The target is a DUF7344 domain-containing protein from Haloprofundus.

Target sequence: MTQYSHKFALKRSRATELTATEYHRLHASKQRRTALDVLESRNPPVDLEELAAAIAARAEGMGTADDEAIDRIALRLHHAHLPMMADLGVIDYDPDVKSVEFCPRRSDSRTT

Starting antibody Fv, numbered sequentially along each chain: VH: QVQLQQPGAELVKPGASVKLSCKASGYTFTDRAIHWVKQRPGHGLEWIGEIDLEKGEINYNEKIQKKATLTADKSSSTAFMQLSSLTSEDSAVYYCARSRSYKYLDVWGAGTTVTVSS VL: DILLTQSPAILSVSPGERVSFSCRASQSVRSKLHWYQQRTNGSPRLLIKYADILSSGIPSRFSGSGSGTDFTLSINSVESEDIANYYCQQHQQLPLTFGSGTKLEIK

Folding the sequences together gives this model.
Amino acid sequence: MTQYSHKFALKRSRATELTATEYHRLHASKQRRTALDVLESRNPPVDLEELAAAIAARAEGMGTADDEAIDRIALRLHHAHLPMMADLGVIDYDPDVKSVEFCPRRSDSRTT
Amino acid sequence: QVQLQQPGAELVKPGASVKLSCKASGYTFTDRAIHWVKQRPGHGLEWIGEIDLEKGEINYNEKIQKKATLTADKSSSTAFMQLSSLTSEDSAVYYCARSRSYKYLDVWGAGTTVTVSS
Amino acid sequence: DILLTQSPAILSVSPGERVSFSCRASQSVRSKLHWYQQRTNGSPRLLIKYADILSSGIPSRFSGSGSGTDFTLSINSVESEDIANYYCQQHQQLPLTFGSGTKLEIK
């Protein structure tokens, strides 16, 4: 298992790349993989609502998102995905402001 | 299926008040906010305010002389905007529109044309 | 208040042409910028939310782009039913504000 290529100064002082287990856990969810792609393609910080809408649009495949899907995704992001991704040090999530910052890492690329 | 119904026209005298209605159907009324937007010929769209029924909040556009009072009746799924002390400057089309927590306006009423004339 | 400046005021194009509408914000609205269509004697209709996401039921010839302060709405092949006024709207902060609009005409 190769170390994930993320390296950056973290608020938690974490300078190491993800372990193989952490990498697998991060990428096990399609919504978390899509969230990372959206965060890379937009200028941080990104609001929870904006992130949810972008994920919903990519799930539909043609840039269209219905509001019910956006609401469901926003709840999942707020309560599950974003806290978990923040614990891994790949994002900085402020749950009071509902704003996501993409934590810089050395040479991280999710080119697919 | 989601609709906001507004009466088509209101004719009122200067100095009077009018209460505009916006009846919602096809969704859970208390889960969304209702916004009011003014459109005068030549002046574009101007946000008046919102009543957020989920949060119990009311917000007004502070840049506009306060003419509007926003209320709602949950039992009839109807939002109201009362406009007071009407002048000819208040002659406009008034729309109600729905938003979610994200304040884009996804459903609009057909608008009520208010004409203030002597 | 965040001022939204739309240009030009009027676009005149031939059927089948590509057209683009510009909206510039006086300060960053990130991606909290939405587009509406209003036909003559009609109410506004949501076209695009969050700069580039089509609302349900909107034809795929419509698209949006931009972030921060500069935003574009595009129609890749204009049809006669697209004759309307087009408005941008931000919700980065209250009060909600709309651009002054761009009228699309067909030559």

All structures and outcomes here are computed predictions, and none has been confirmed by experiment.

The first step pairs light K32→R in CDR-L1 with light S56→H in CDR-L2. K32 forms salt bridges with target D47 and E49, while S56 only grazes target A65 and D66. Introducing both mutations increases predicted affinity, and this design becomes the reference. Light R32 keeps the bridge to D47, light H56 rests against D66, and heavy R32 gains a bridge to target D71. The larger histidine may fill space that serine leaves open, but the gain belongs to the pair.

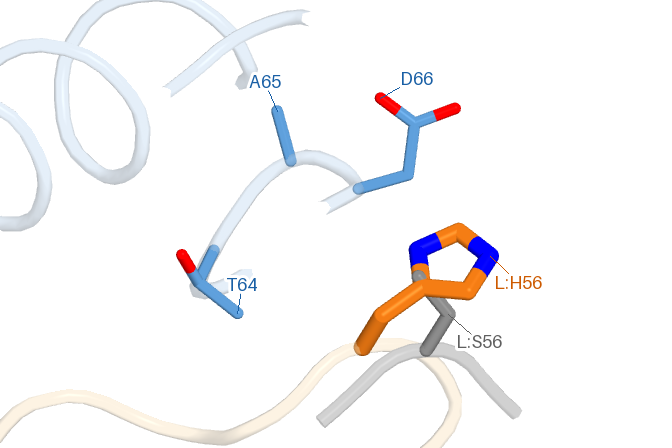
Light S56→H beside target T64, A65 and D66, with the old side chain gray, the new one orange and target residues blue. In every panel, a dashed line is a polar contact in that particular model; the description keeps to bonds found in a majority of the models.

Next comes heavy R100→G in CDR-H3. The arginine bridges target E49, D67 and D71 and lies against I70. With this mutation, the binder is predicted to hold the target less firmly. Glycine makes no lasting contact, so the likely cost is the loss of a long, positive side chain among acids.

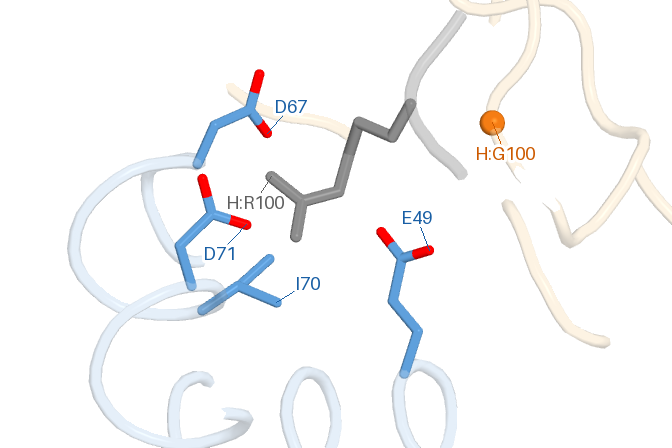
Heavy R100→G with target E49, D67, I70 and D71.

Heavy R100→H, at that same acidic cluster, is then combined with light I53→T, whose isoleucine sits against target A53 and A54. Modelled with the target, the variant appears to be a far weaker binder. No reliable pose emerges. Histidine is shorter than arginine and mostly neutral, and threonine is less hydrophobic than isoleucine, so either could be responsible.

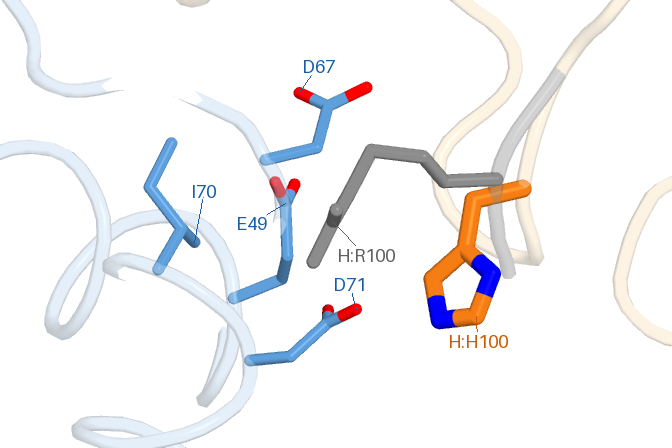
Heavy R100→H, laid onto the earlier design's pose, with target E49, D67, I70 and D71.

Light Y50→N changes a CDR-L2 tyrosine that lies against target E49 and E50. Incorporating it is expected to reduce affinity sharply. The binder's placement again becomes uncertain, which suggests that the broad ring helps seat it on this helix in a way that small, polar asparagine cannot.

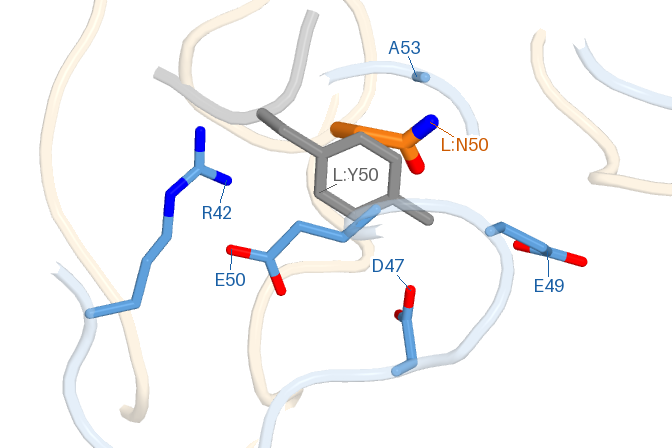
Light Y50→N with target R42, D47, E49, E50 and A53.

Heavy D106→N alters a CDR-H3 aspartate that sits close to the like charge of target D67. Introducing it raises predicted affinity, and the variant becomes the reference. Asparagine hydrogen-bonds to D67, while light L54 and H56 add contacts along the target loop from G63 to A65. An amide of almost the same shape probably turns repulsion into attraction.

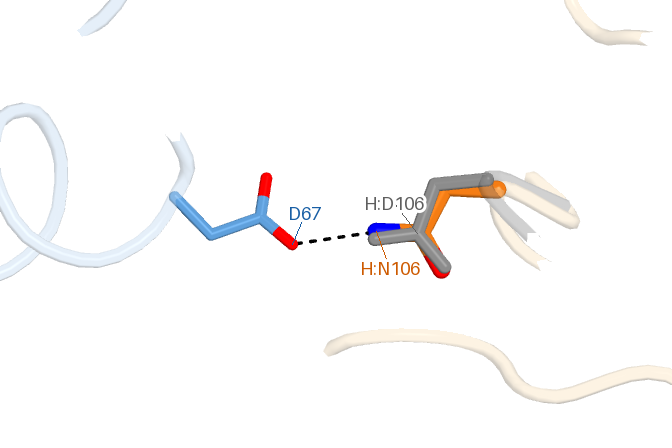
Heavy D106→N beside target D67.

The following step joins heavy Y102→K in CDR-H3 with light S31→V in CDR-L1. The tyrosine rests on target D47 and E49, and the serine hydrogen-bonds to target E50. With these mutations, the modelled binder holds the target much less firmly. The pose shifts: lysine touches D47 and bonds to E49 through its backbone, valine merely leans on E50, and light D52 loses its bridge to target R42. Losing the ring or the hydroxyl could be the cause. The added positive charge does not appear to compensate, even among acids.

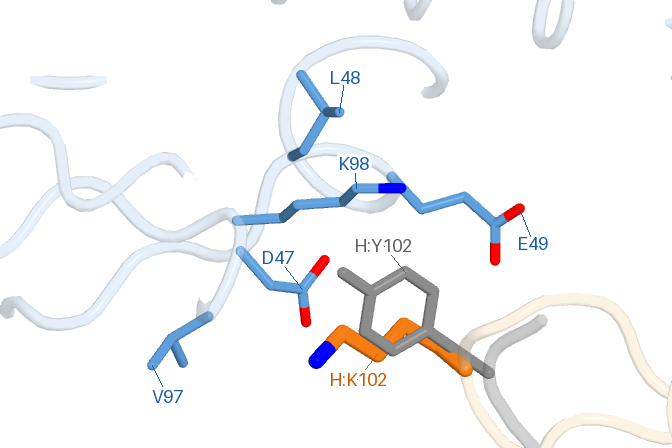
Heavy Y102→K with target D47, L48, E49, V97 and K98.

Light Y50→I revisits the tyrosine, which in the current reference hydrogen-bonds to target D47 and presses against D47 and E50. The modelled variant appears to be a weaker binder. Isoleucine keeps only the E50 contact, and heavy R98 and R100 lose their bridges to target D67. Hydrophobic bulk seems an incomplete substitute for a flat ring tipped with a hydroxyl.

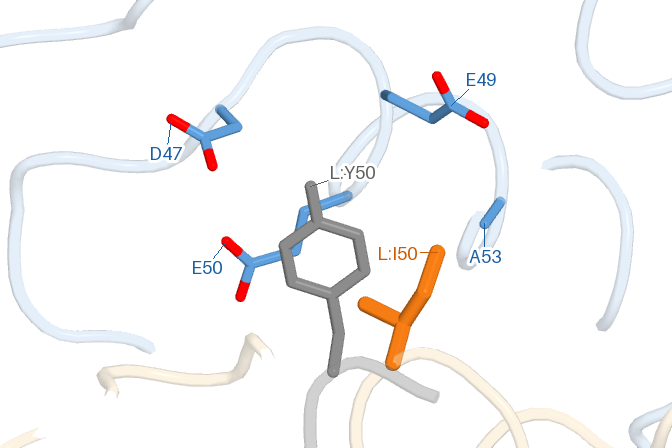
Light Y50→I with target D47, E49, E50 and A53.

Light R32→S replaces the arginine that bridges target D47. Incorporating it is predicted to lower affinity. Serine scarcely reaches D47, and light L54 and H56 lose contacts with target G63 and T64. This position probably needs length and positive charge, though the result does not show whether arginine improves on the original lysine.

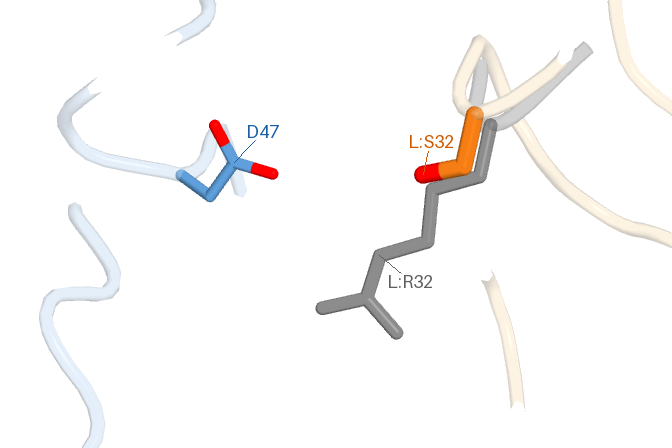
Light R32→S beside target D47.

Heavy R100→K exchanges one base for another where arginine bridges target E49, D67 and D71. Introducing it leaves predicted affinity about the same, and the reference keeps arginine. Lysine retains the bridges to E49 and D71 but not D67. Set beside the glycine result, this suggests that a long, positive side chain matters more than arginine's exact contacts.

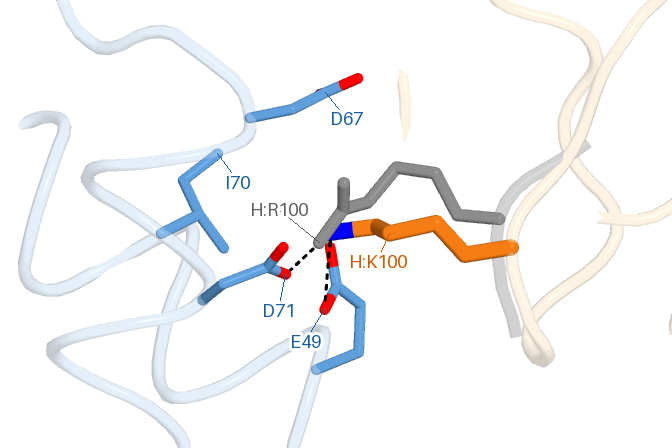
Heavy R100→K with target E49, D67, I70 and D71.

Heavy Y102→I and light Y50→L come together next. The heavy tyrosine lies on target D47 and E49, and the light one on D47 and E50. With both mutations, the binder is expected to hold the target far less firmly. The pose moves, isoleucine touches only E49, and leucine just brushes target E49 and A53. Heavy R32 and R98 also lose their salt bridges. Aliphatic side chains seem poorly suited to this acidic surface, although their separate costs are unknown.

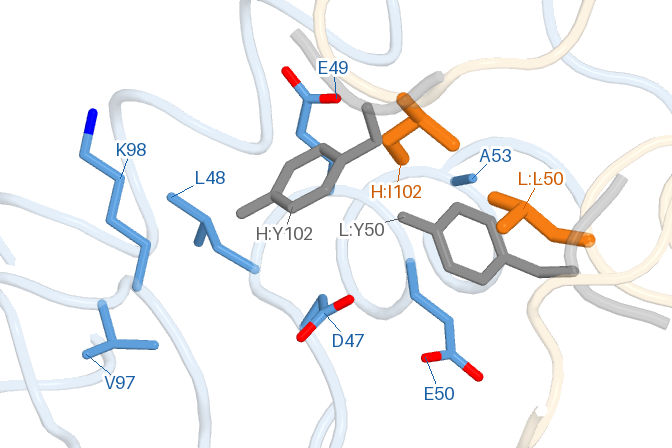
Heavy Y102→I and light Y50→L with target D47, E49, E50 and nearby residues.

Light R30→K changes a CDR-L1 arginine that rests on target P45, hydrogen-bonds to its backbone and bridges target D47. In the modelled complex, the variant looks like a weaker binder. Lysine stays against P45 but makes neither polar contact, so keeping the charge does not preserve the interactions here.

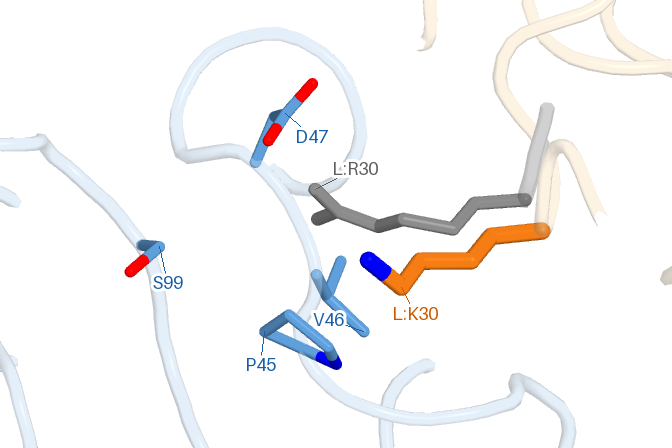
Light R30→K with target P45, V46, D47 and S99.

Light R30→V puts a short, branched side chain in place of the same arginine at target P45 and D47. Incorporating it is predicted to boost affinity, and this variant becomes the reference. Valine only skims target N43, P44 and P45, while light H91 gains a hydrogen bond to D47. The arginine's bridge therefore appears dispensable, and its loss alone cannot explain the lysine result. A compact residue may let its neighbours settle around D47, but the contacts do not fully explain this ordering.

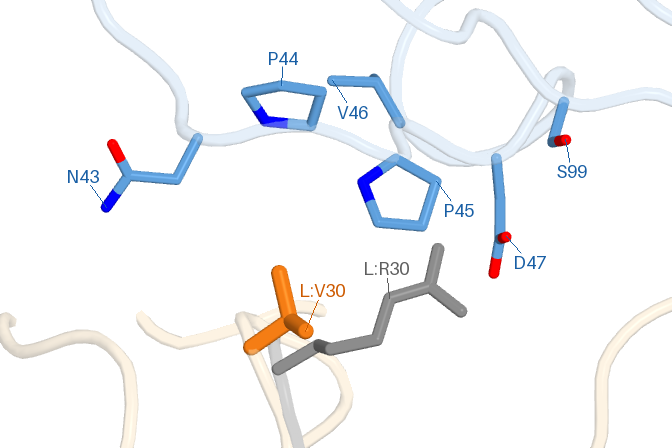
Light R30→V with target N43, P44, P45 and D47.

Light Y50→L is now paired with light S55→E in CDR-L2. The tyrosine contacts target D47 and E50, and the serine is barely in reach of target G63. Introducing the pair greatly decreases predicted affinity. No dependable pose is found. The result fits the other losses of this tyrosine, but adding an acid near an acidic target may also contribute.

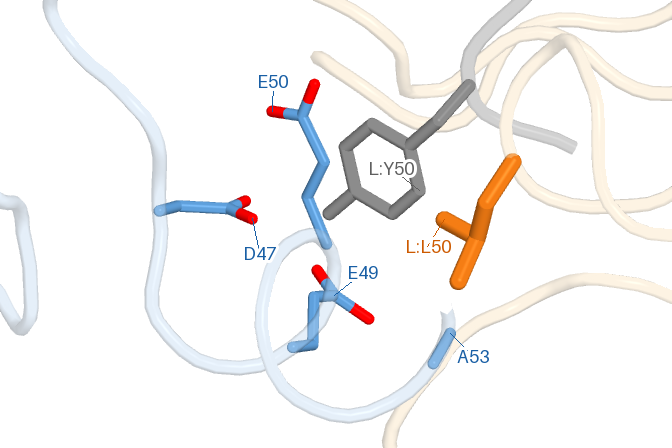
Light Y50→L with target D47, E49, E50 and A53.

Light D52→L replaces a CDR-L2 aspartate that bridges target R42. With this mutation, the binder's predicted hold on the target is less firm. Leucine hardly meets R42, and light L54 loses contact with target M62 and G63. The charge pair may help position the whole CDR.

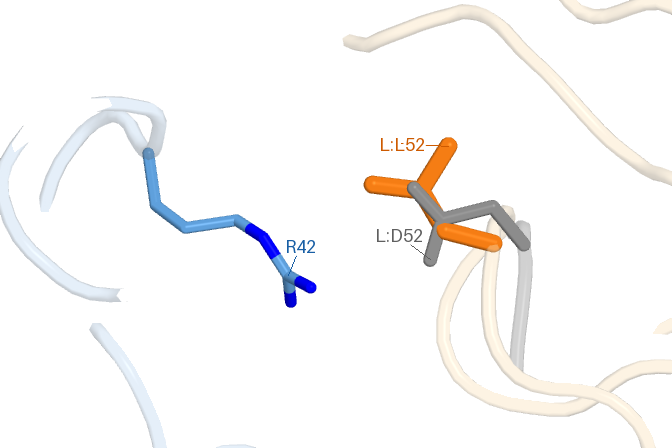
Light D52→L beside target R42.

Light L54→F enlarges the leucine that nestles against target M62 and G63. The variant, modelled with the target, seems a weaker binder. Phenylalanine rests on target T64 instead, light G57 loses its backbone bond to G63, and light H56 leaves A65. The ring is probably too bulky for the close fit along this loop.

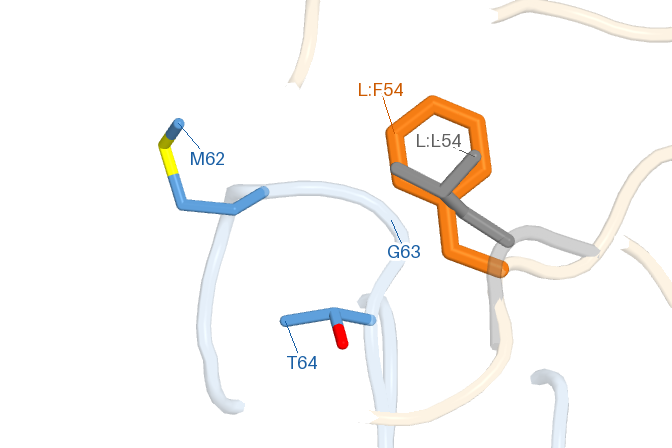
Light L54→F with target M62, G63 and T64.

Light D52→S returns to the aspartate paired with target R42. Incorporating it is expected to reduce affinity. Serine hydrogen-bonds to R42, and light Y50 and I53 also reach that arginine, but light L54 and G57 lose target G63. Since both leucine and serine fall short, the negative charge itself probably matters.

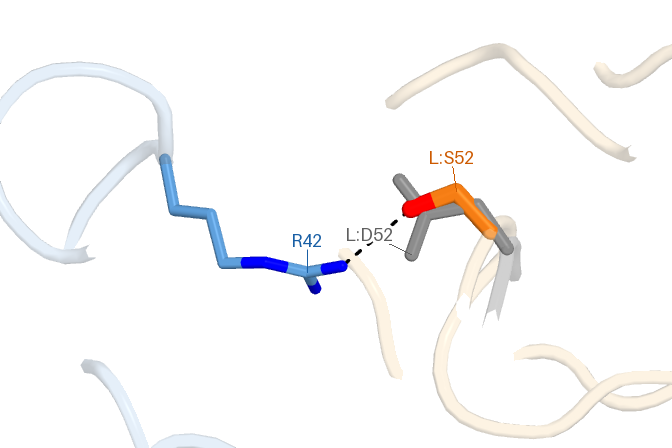
Light D52→S beside target R42.

Heavy R32→A in CDR-H1 accompanies light H56→K. The arginine bridges target D71, while the histidine bonds to the backbone of target T64 and lies against A65 and D66. Introducing these mutations lowers predicted affinity. Alanine has no persistent contact, and lysine keeps only the contact with D66, without forming a salt bridge. Either loss could account for the decline.

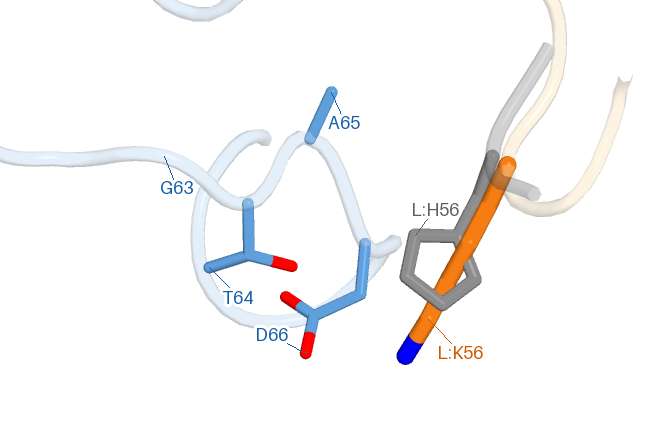
Light H56→K with target G63, T64, A65 and D66.

Heavy R100→E is combined with light R32→K. The heavy arginine bridges target E49, D67 and D71, and the light one bridges target D47. With this pair, the modelled binder holds the target far less firmly. The pose shifts, and glutamate sits near the like charges of D67 and D71, while lysine still bridges D47. Repulsion is the likelier cause, though this step does not isolate it.

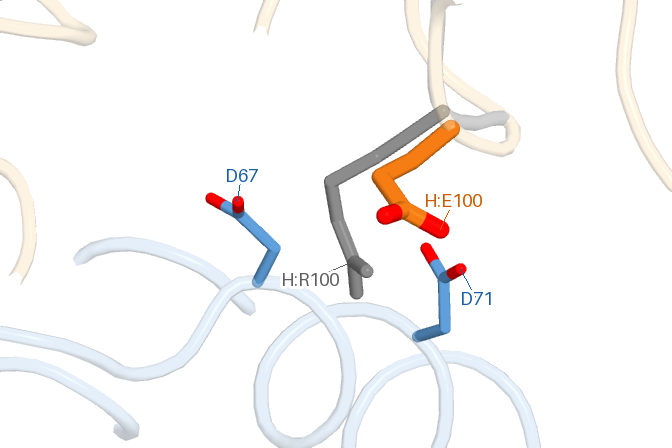
Heavy R100→E beside target D67 and D71, with the old binder laid onto the new pose.

The best design overall carries heavy D106→N with light R30→V, K32→R and S56→H. It is predicted to bind far better than the starting antibody, and its interface is modelled with confidence.

Final sequence: VH: QVQLQQPGAELVKPGASVKLSCKASGYTFTDRAIHWVKQRPGHGLEWIGEIDLEKGEINYNEKIQKKATLTADKSSSTAFMQLSSLTSEDSAVYYCARSRSYKYLNVWGAGTTVTVSS VL: DILLTQSPAILSVSPGERVSFSCRASQSVVSRLHWYQQRTNGSPRLLIKYADILSHGIPSRFSGSGSGTDFTLSINSVESEDIANYYCQQHQQLPLTFGSGTKLEIK

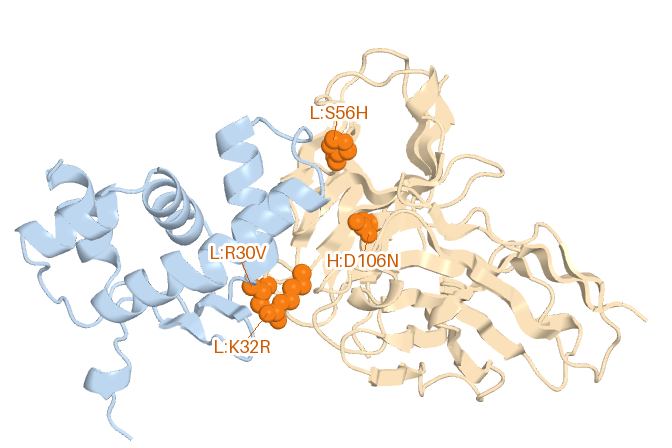
The final complex, with the target pale blue, the binder pale orange and side chains that differ from the start as orange spheres.

The predictions favor a binder that meets this target's acids with well-placed positive charges and hydrogen-bond donors. Around target E49, D67 and D71, they favor arginine or lysine at heavy 100 and neutral asparagine at heavy 106, with heavy R32 and R98 supplying further bridges. Around target D47, E49 and E50, they favor a long basic residue at light 32 and tyrosine at light 50. Heavy Y102 and light S31 also look worth keeping, although they change only alongside other mutations.

Toward the edges, the predictions favor aspartate at light 52 opposite target R42, compact valine at light 30 near target P45, and leucine at light 54 against target M62 and G63. Histidine at light 56 fits the adjoining loop, though its contribution is never isolated. They argue against acids facing target D67 or D71, replacing light Y50, crowding the loop at target G63, and assuming that a positive charge helps wherever it is placed.